Student: The target is the putative HNH nuclease YajD from Bacillales.

Target sequence: MNFYKLKIWKNKRVKVLKRDSYECQECKRYGRNRTATTVHHCNPLETHPQWRLESWNLLSLCTTCHDKMHDRNNNVLTTLGEYWRERVTKVSPLPRNISTKQQRTEEEDLFQ

Starting minibinder: MSEEERERLLAEEMLEIARALRRRGFSENEIRIVLRWQLYEIYDAMGEAEGASGAIDRIIEEVIRELRREANQ

In silico complex, binder last:
């Protein structure tokens, strides 16, 4: 089934839009307010399917900014798309003060 | 704990994150974006994400106000 037709995606999309106050985050980066119309996978779905539902990988954009993320002639991210991919990847590991990068013994045992 | 006290404690936590982001070269607007994402996750984990936008906005503006104060010292 097409991933974008799944209820789990539709629910996640709404949560991301609400997180972003329905504002384009690229426009916000420049102090501009523009309504978001889409949710973009900063690390693309095709190359990083494991991150398809991770909120830190999802970005609310207006149509204009979404179009700037993709180089359709070469089927790759633009420089702007790569900028966002790098930035969101840098923040994905931010702990909530007591985030445990420490191994959890029980979970580690299960995967050994 | 009152809503006001919770917001104050979250602002303290977010300020530490904001300082780290500034050291990594994030702009003020980029910091606002990341802080919103962090705060939304916290409120969502408490089952309170619906209606949290006002609280989140207040926390972010307090953090940014403090960052600006620190930058002017």
């Amino acid at each position: 089934m097409n991933f974008y037709k799944l209820k789990i995606w539709k629910n996640k999309r709404v949560k991301v839009l609400k997180r972003d106050s329905y504002e384009c985050q690229e426009c916000k980066r420049y102090g501009r307010n523009r309504t978001a119309t889409t949710v973009h996978h900063c690390n693309p779905l095709e190359t990083h399917p494991q991150w398809r539902l991770e909120s830190w990988n999802l970005l609310s954009l207006c149509t204009t900014c979404h179009d700037k993320m993709h180089d359709r002639n070469n089927n790759v991210l633009t420089t702007l798309g790569e900028y966002w991919r790098e930035r969101v990847t840098k923040v994905s590991p931010l702990p909530r003060n007591i985030s445990t990068k420490q191994q959890r013994t029980e979970e580690e045992d299960l995967f050994q | 704990m009152s809503e006001e006290e919770r917001e104050r404690l979250l602002a303290e936590e977010m300020l530490e994150i904001a300082r780290a982001l500034r050291r990594r070269g994030f702009s003020e607007n980029e910091i606002r974006i990341v802080l919103r994402w962090q705060l939304y996750e916290i409120y969502d984990a408490m089952g309170e994400a619906e209606g949290a936008s006002g609280a989140i906005d207040r926390i972010i503006e307090e953090v940014i106000r403090e960052l600006r104060r620190e930058a002017n010292q």

All structures and binding outcomes here are computed from modelled interfaces, not measured.

The first round is E30Y. The binder's E30 forms salt bridges with the target's R29 and R87 and hydrogen-bonds to Y83. Does the variant show enhanced affinity over the starting template?

Tutor: No, predicted affinity is diminished. Tyrosine rests against the target's W84 and R87, which probably cannot repay the lost charge pairing.

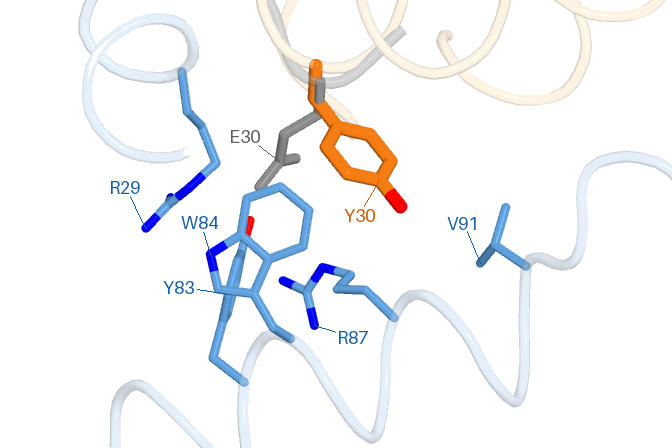
E30Y near target R29, Y83, W84 and R87, with the old side chain gray, the new one orange and target residues blue. Here and below, any dashes link polar atoms that lie close in one sampled model; the text counts only contacts that most of the models share.

Student: D44 pairs with the target's K15. True or false: D44Q weakens binding.

Tutor: True, it is predicted to weaken. Neutral glutamine finds no lasting partner, so the missing salt bridge is the likely cause.

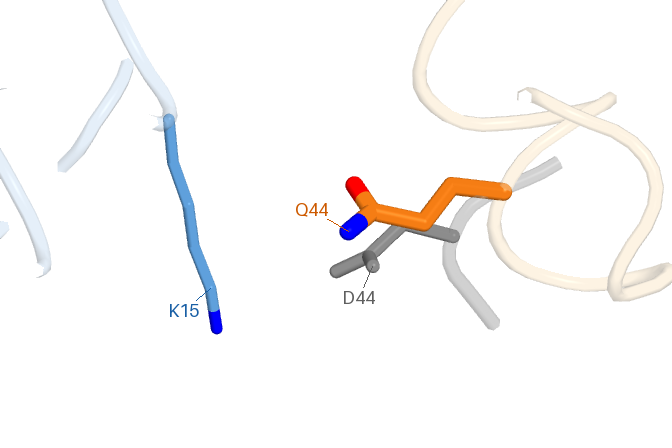
D44Q beside target K15.

Student: Q38 only grazes the target's V91, L94 and R96. Could Q38W give a tighter hold?

Tutor: No, the modelled hold stays similar. Tryptophan leans on V91 and the binder's E41 pairs with target R96, but binder R36 leaves target R19. These changes may cancel.

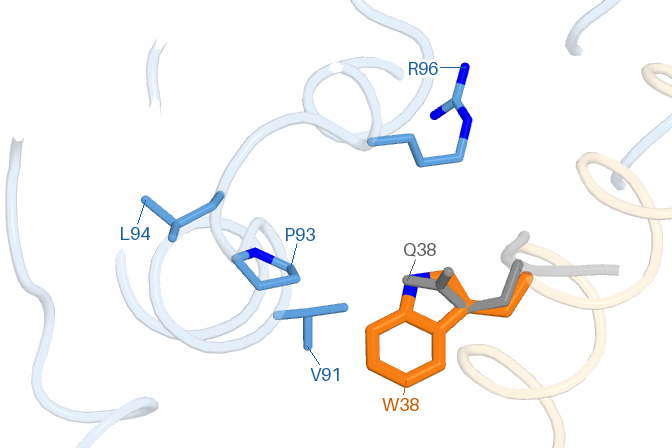
Q38W with target V91, L94 and R96.

Student: Besides E30's polar network, I33 lies against the target's Q25, K28 and R29, and V34 against V91. Is the binder improved by E30Q/I33L/V34R?

Tutor: It appears not; predicted binding worsens sharply, with no reliable placement on the target. Lost charge and disturbed packing could both contribute.

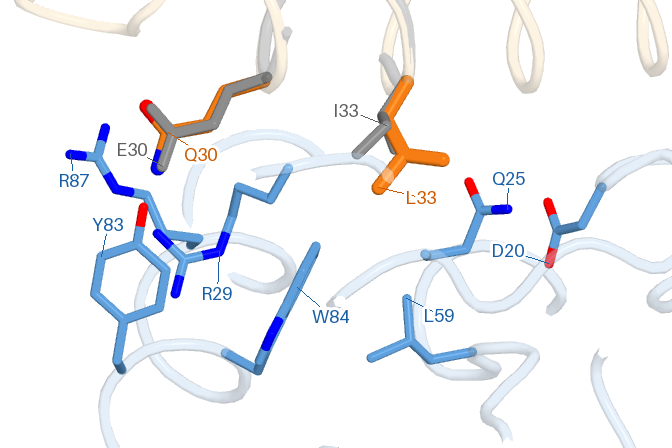
E30Q/I33L overlaid on the template's pose, near target Q25, R29, Y83 and R87.

Student: E13, in the binder's first helix, has no stable target contact. Does E13R enhance affinity?

Tutor: Yes, predicted affinity is enhanced, and this variant becomes the template. Arginine has no stable partner either, so contacts don't explain the gain.

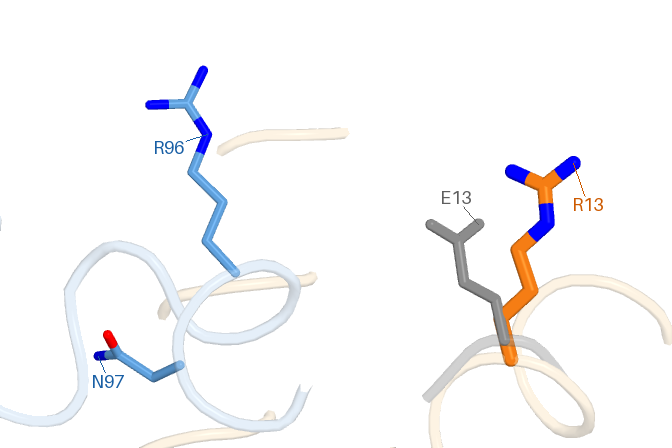
E13R with target R96 and N97.

Student: True or false: D44H, replacing the salt-bridge partner of target K15, makes a weaker binder.

Tutor: True, in the model it becomes weaker. Histidine touches K15 but is mostly uncharged. Together with glutamine, this suggests the negative charge is what counts.

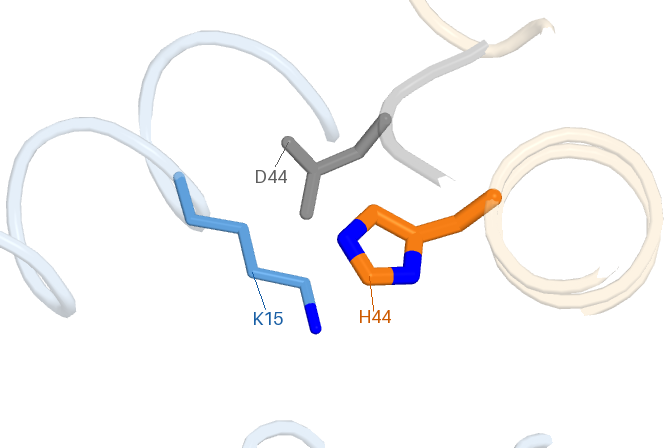
D44H beside target K15.

Student: N29 sits against the target's R29 and hydrogen-bonds to its backbone. Could N29K tighten the hold?

Tutor: No, a much looser hold is predicted. Lysine touches target R29 and G31, but the backbone bond is gone, and a positive charge probably suits this basic patch poorly.

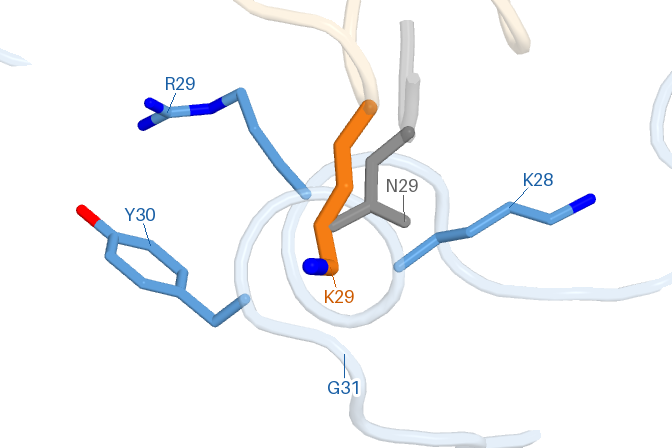
N29K with target K28, R29, Y30 and G31.

Student: Is the binder improved by E30Q alone, at the position bridging target R29 and R87?

Tutor: It appears not; computed binding worsens greatly. The binder shifts, and glutamine contacts target W84 instead of the arginines and Y83. Since it is nearly glutamate's shape, charge looks decisive.

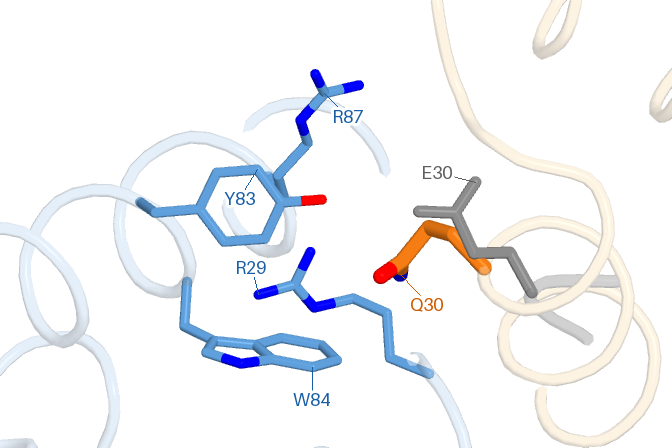
E30Q with target R29, Y83, W84 and R87.

Student: W37 nestles among the target's R19, L59 and V88 and hydrogen-bonds to D20. Does W37V enhance affinity?

Tutor: No, predicted affinity is greatly diminished. Valine touches target W56, the binder moves, and its I33 leaves target Q25 and K28. Valine cannot make that hydrogen bond and is presumably too small to fill the space.

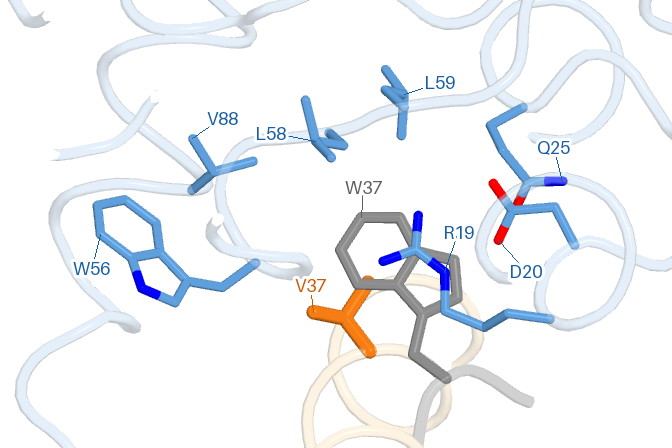
W37V with target R19, D20, W56, L59 and V88.

Student: R24 and G25 brush the target's K90 and R87, respectively. R36 lies against target R19 and hydrogen-bonds to S21, close to the like-charged K28. True or false: R24G/G25A/R36L weakens binding.

Tutor: True, it is predicted to be far weaker, with no dependable binding arrangement. Adding a helix glycine and removing a loop glycine might disturb the binder's shape, but no single substitution can be blamed.

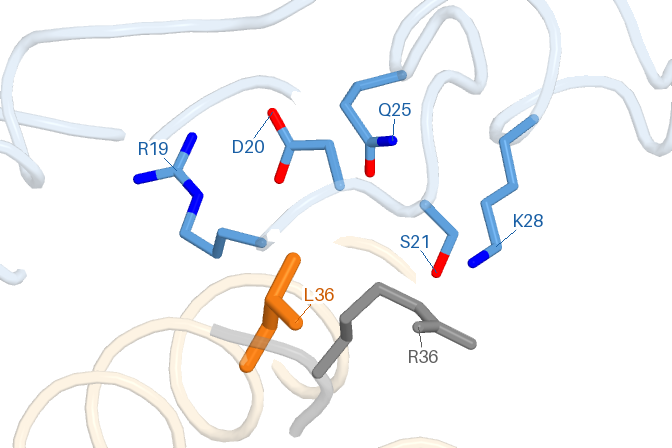
R36L with target R19, S21 and K28.

Student: L21 and Q38 skim the target's V91, while E30 bridges R29 and R87. Could L21I/E30D/Q38F give a tighter hold?

Tutor: No, the expected hold is far looser, and the model cannot place the binder with confidence. Aspartate keeps the charge but may be too short, though the other substitutions cloud that reading.

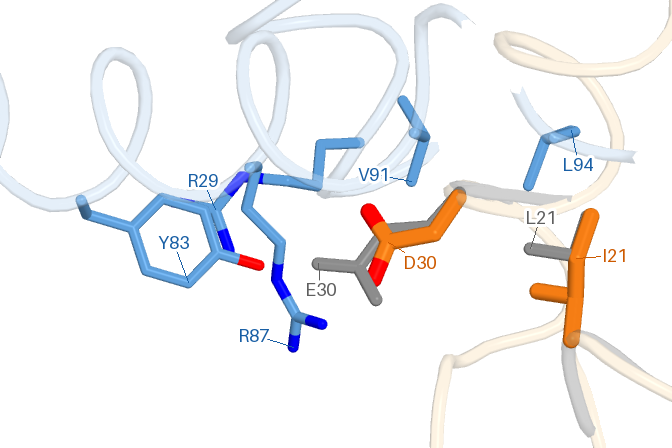
L21I/E30D overlaid on the template's pose, near target R29, Y83, R87 and V91.

Student: Is the binder improved by R36Y, where arginine contacts target R19 and S21 near K28?

Tutor: It appears not; predicted binding worsens markedly. Tyrosine keeps the R19 and S21 contacts, yet the binder shifts and its I33 loses target Q25. The rigid ring may fit awkwardly.

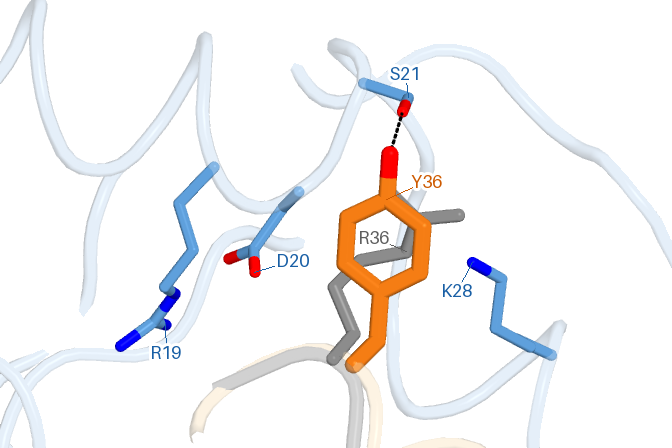
R36Y with target R19, S21 and K28.

Student: I17 and R23 have no persistent target contacts, and R24 just reaches the target's K90. Does I17V/R23E/R24W enhance affinity?

Tutor: Yes, computed affinity is enhanced, and all three substitutions enter the template. W24 lies against target K90 and L94, V17 grazes L94, and E23 stays free. The binder's W37 also gains target W84, while R36 loses its bond to S21. Tryptophan covering nonpolar surface is a plausible reason, but it is not tested alone.

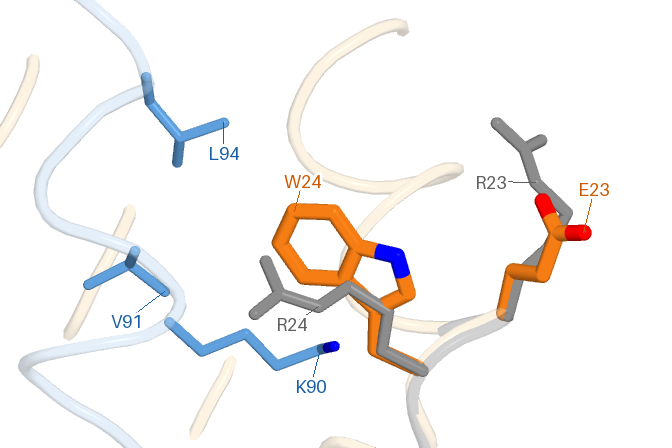
R23E/R24W near target K90, V91 and L94, with the earlier binder overlaid on the variant's pose.

Student: L21 makes only glancing contact with target V91. True or false: L21V makes a weaker binder.

Tutor: False; predicted binding barely shifts, so L21 stays. Valine brushes target L94, and binder W37 trades target W84 for W56. This peripheral position seems to tolerate a smaller hydrophobic residue.

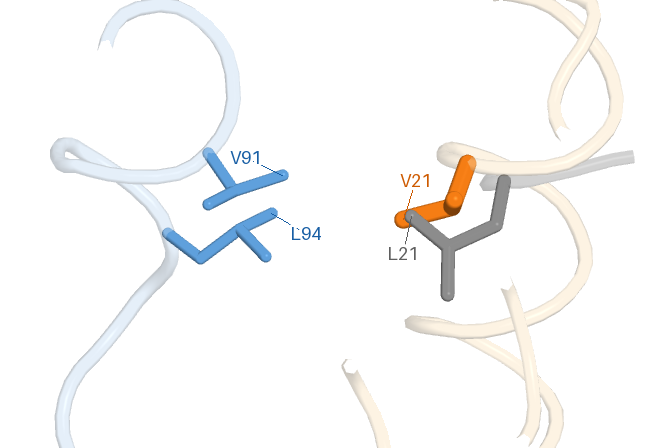
L21V with target V91 and L94.

Student: R6 skims the target's L110, L21 skims V91, and R36 sits near K28. Could R6S/L21D/R36E tighten the hold?

Tutor: No, the predicted hold is much looser, with no trustworthy pose. Any benefit from an acid near K28 may be outweighed by putting a charge in place of hydrophobic L21.

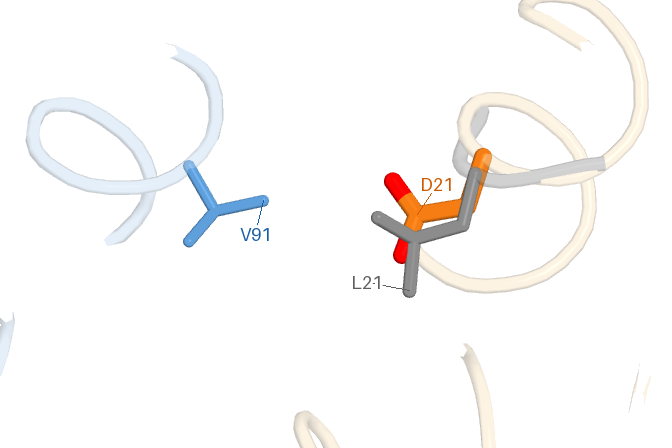
L21D overlaid on the template's pose, near target V91.

Student: F26 rests on the target's R87 and V91, D44 pairs with K15, and M46 grazes L110. Is the binder improved by F26K/D44K/M46Q?

Tutor: It appears not; modelled binding worsens severely, and no convincing complex emerges. The lysines would face positive R87 and K15, so repulsion is plausible, as is the loss of aromatic packing.

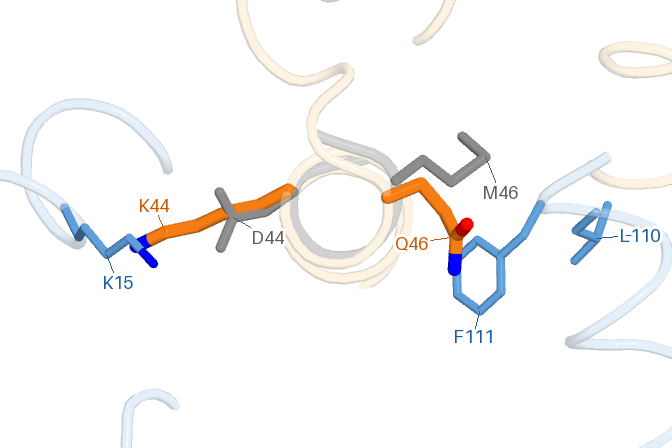
D44K/M46Q overlaid on the template's pose, near target K15, L110 and F111.

Student: R13 now brushes the target's E106, N29 bonds to R29's backbone, and Y40 lies along K18 and R19. Does R13H/N29D/Y40W enhance affinity?

Tutor: No, predicted affinity is diminished. H13 meets target I98, W40 lies against K15 and R19, and D29 touches R29 without the backbone bond. Aspartate lacks asparagine's hydrogen-bond donor, which may matter, but so may undoing the earlier gain at position 13.

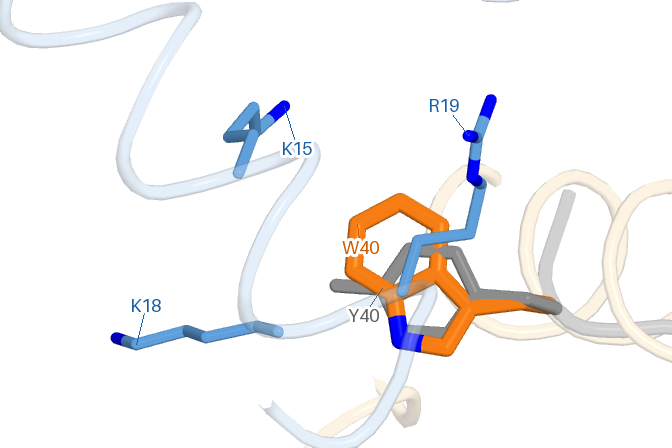
Y40W with target K15, K18 and R19.

Student: In this template, R36 just sits near the like-charged target K28. True or false: R36T weakens binding.

Tutor: False; computed binding hardly changes, and R36 is kept. Threonine grazes target R19 and K28, while binder I33 loses Q25. Arginine seems dispensable here. Tyrosine also lost that Q25 contact, so its poor result more likely reflects bulk, though its template differed.

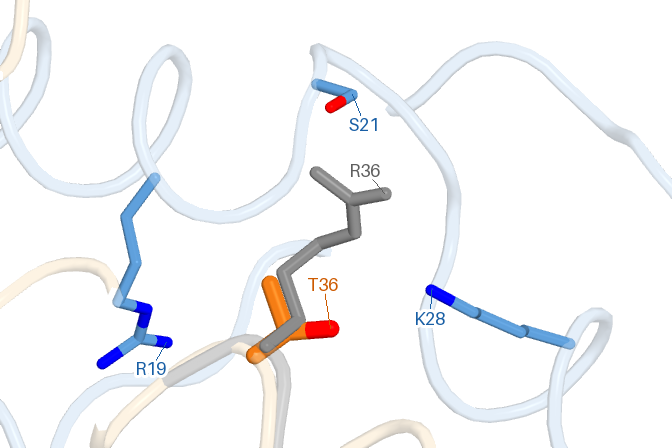
R36T with target R19, S21 and K28.

Student: Q38 now rests against the target's P95. Could Q38Y give a tighter hold?

Tutor: No, the predicted hold stays similar. Tyrosine hydrogen-bonds to the backbone of target V91 and the binder shifts. As with tryptophan, a new contact here brings no net gain.

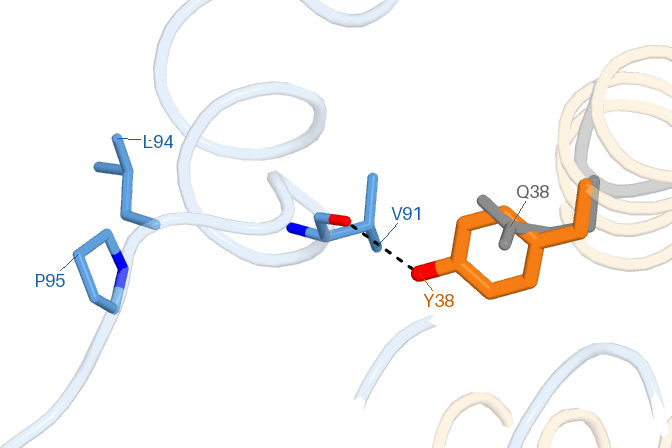
Q38Y with target V91, L94 and P95.

Student: Which design is best overall?

Tutor: The one carrying E13R/I17V/R23E/R24W. It is predicted to bind far better than the start, with a confidently modelled interface.

Final sequence: MSEEERERLLAERMLEVARALREWGFSENEIRIVLRWQLYEIYDAMGEAEGASGAIDRIIEEVIRELRREANQ

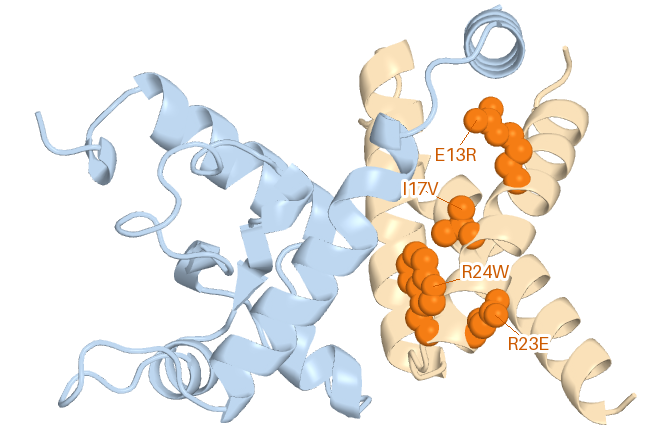
The final complex, target pale blue and binder pale orange, with side chains that differ from the start as orange spheres.

Student: So what does this target want from a binder?

Tutor: The predictions favor a second helix that matches the target's basic residues with well-placed acids: glutamate at 30 for target R29, R87 and Y83, and aspartate at 44 for K15. They also favor asparagine at 29 to bond to the target's backbone, and tryptophan at 37 to fill the space by R19, L59, W84 and V88 while bonding to D20.

The binder's F26, I33, V34 and Y40 add packing, and E41 bonds to target S55, though none is tested alone. In the first helix, arginine at 13 is favored for unclear reasons, and tryptophan at 24, against target K90 and L94, is favored together with V17 and E23.

Position 21 tolerates valine, 36 threonine and 38 aromatic rings, without predicted gain. The models argue against neutralizing E30 or D44, shrinking W37, or placing lysine at 29 or tyrosine at 36.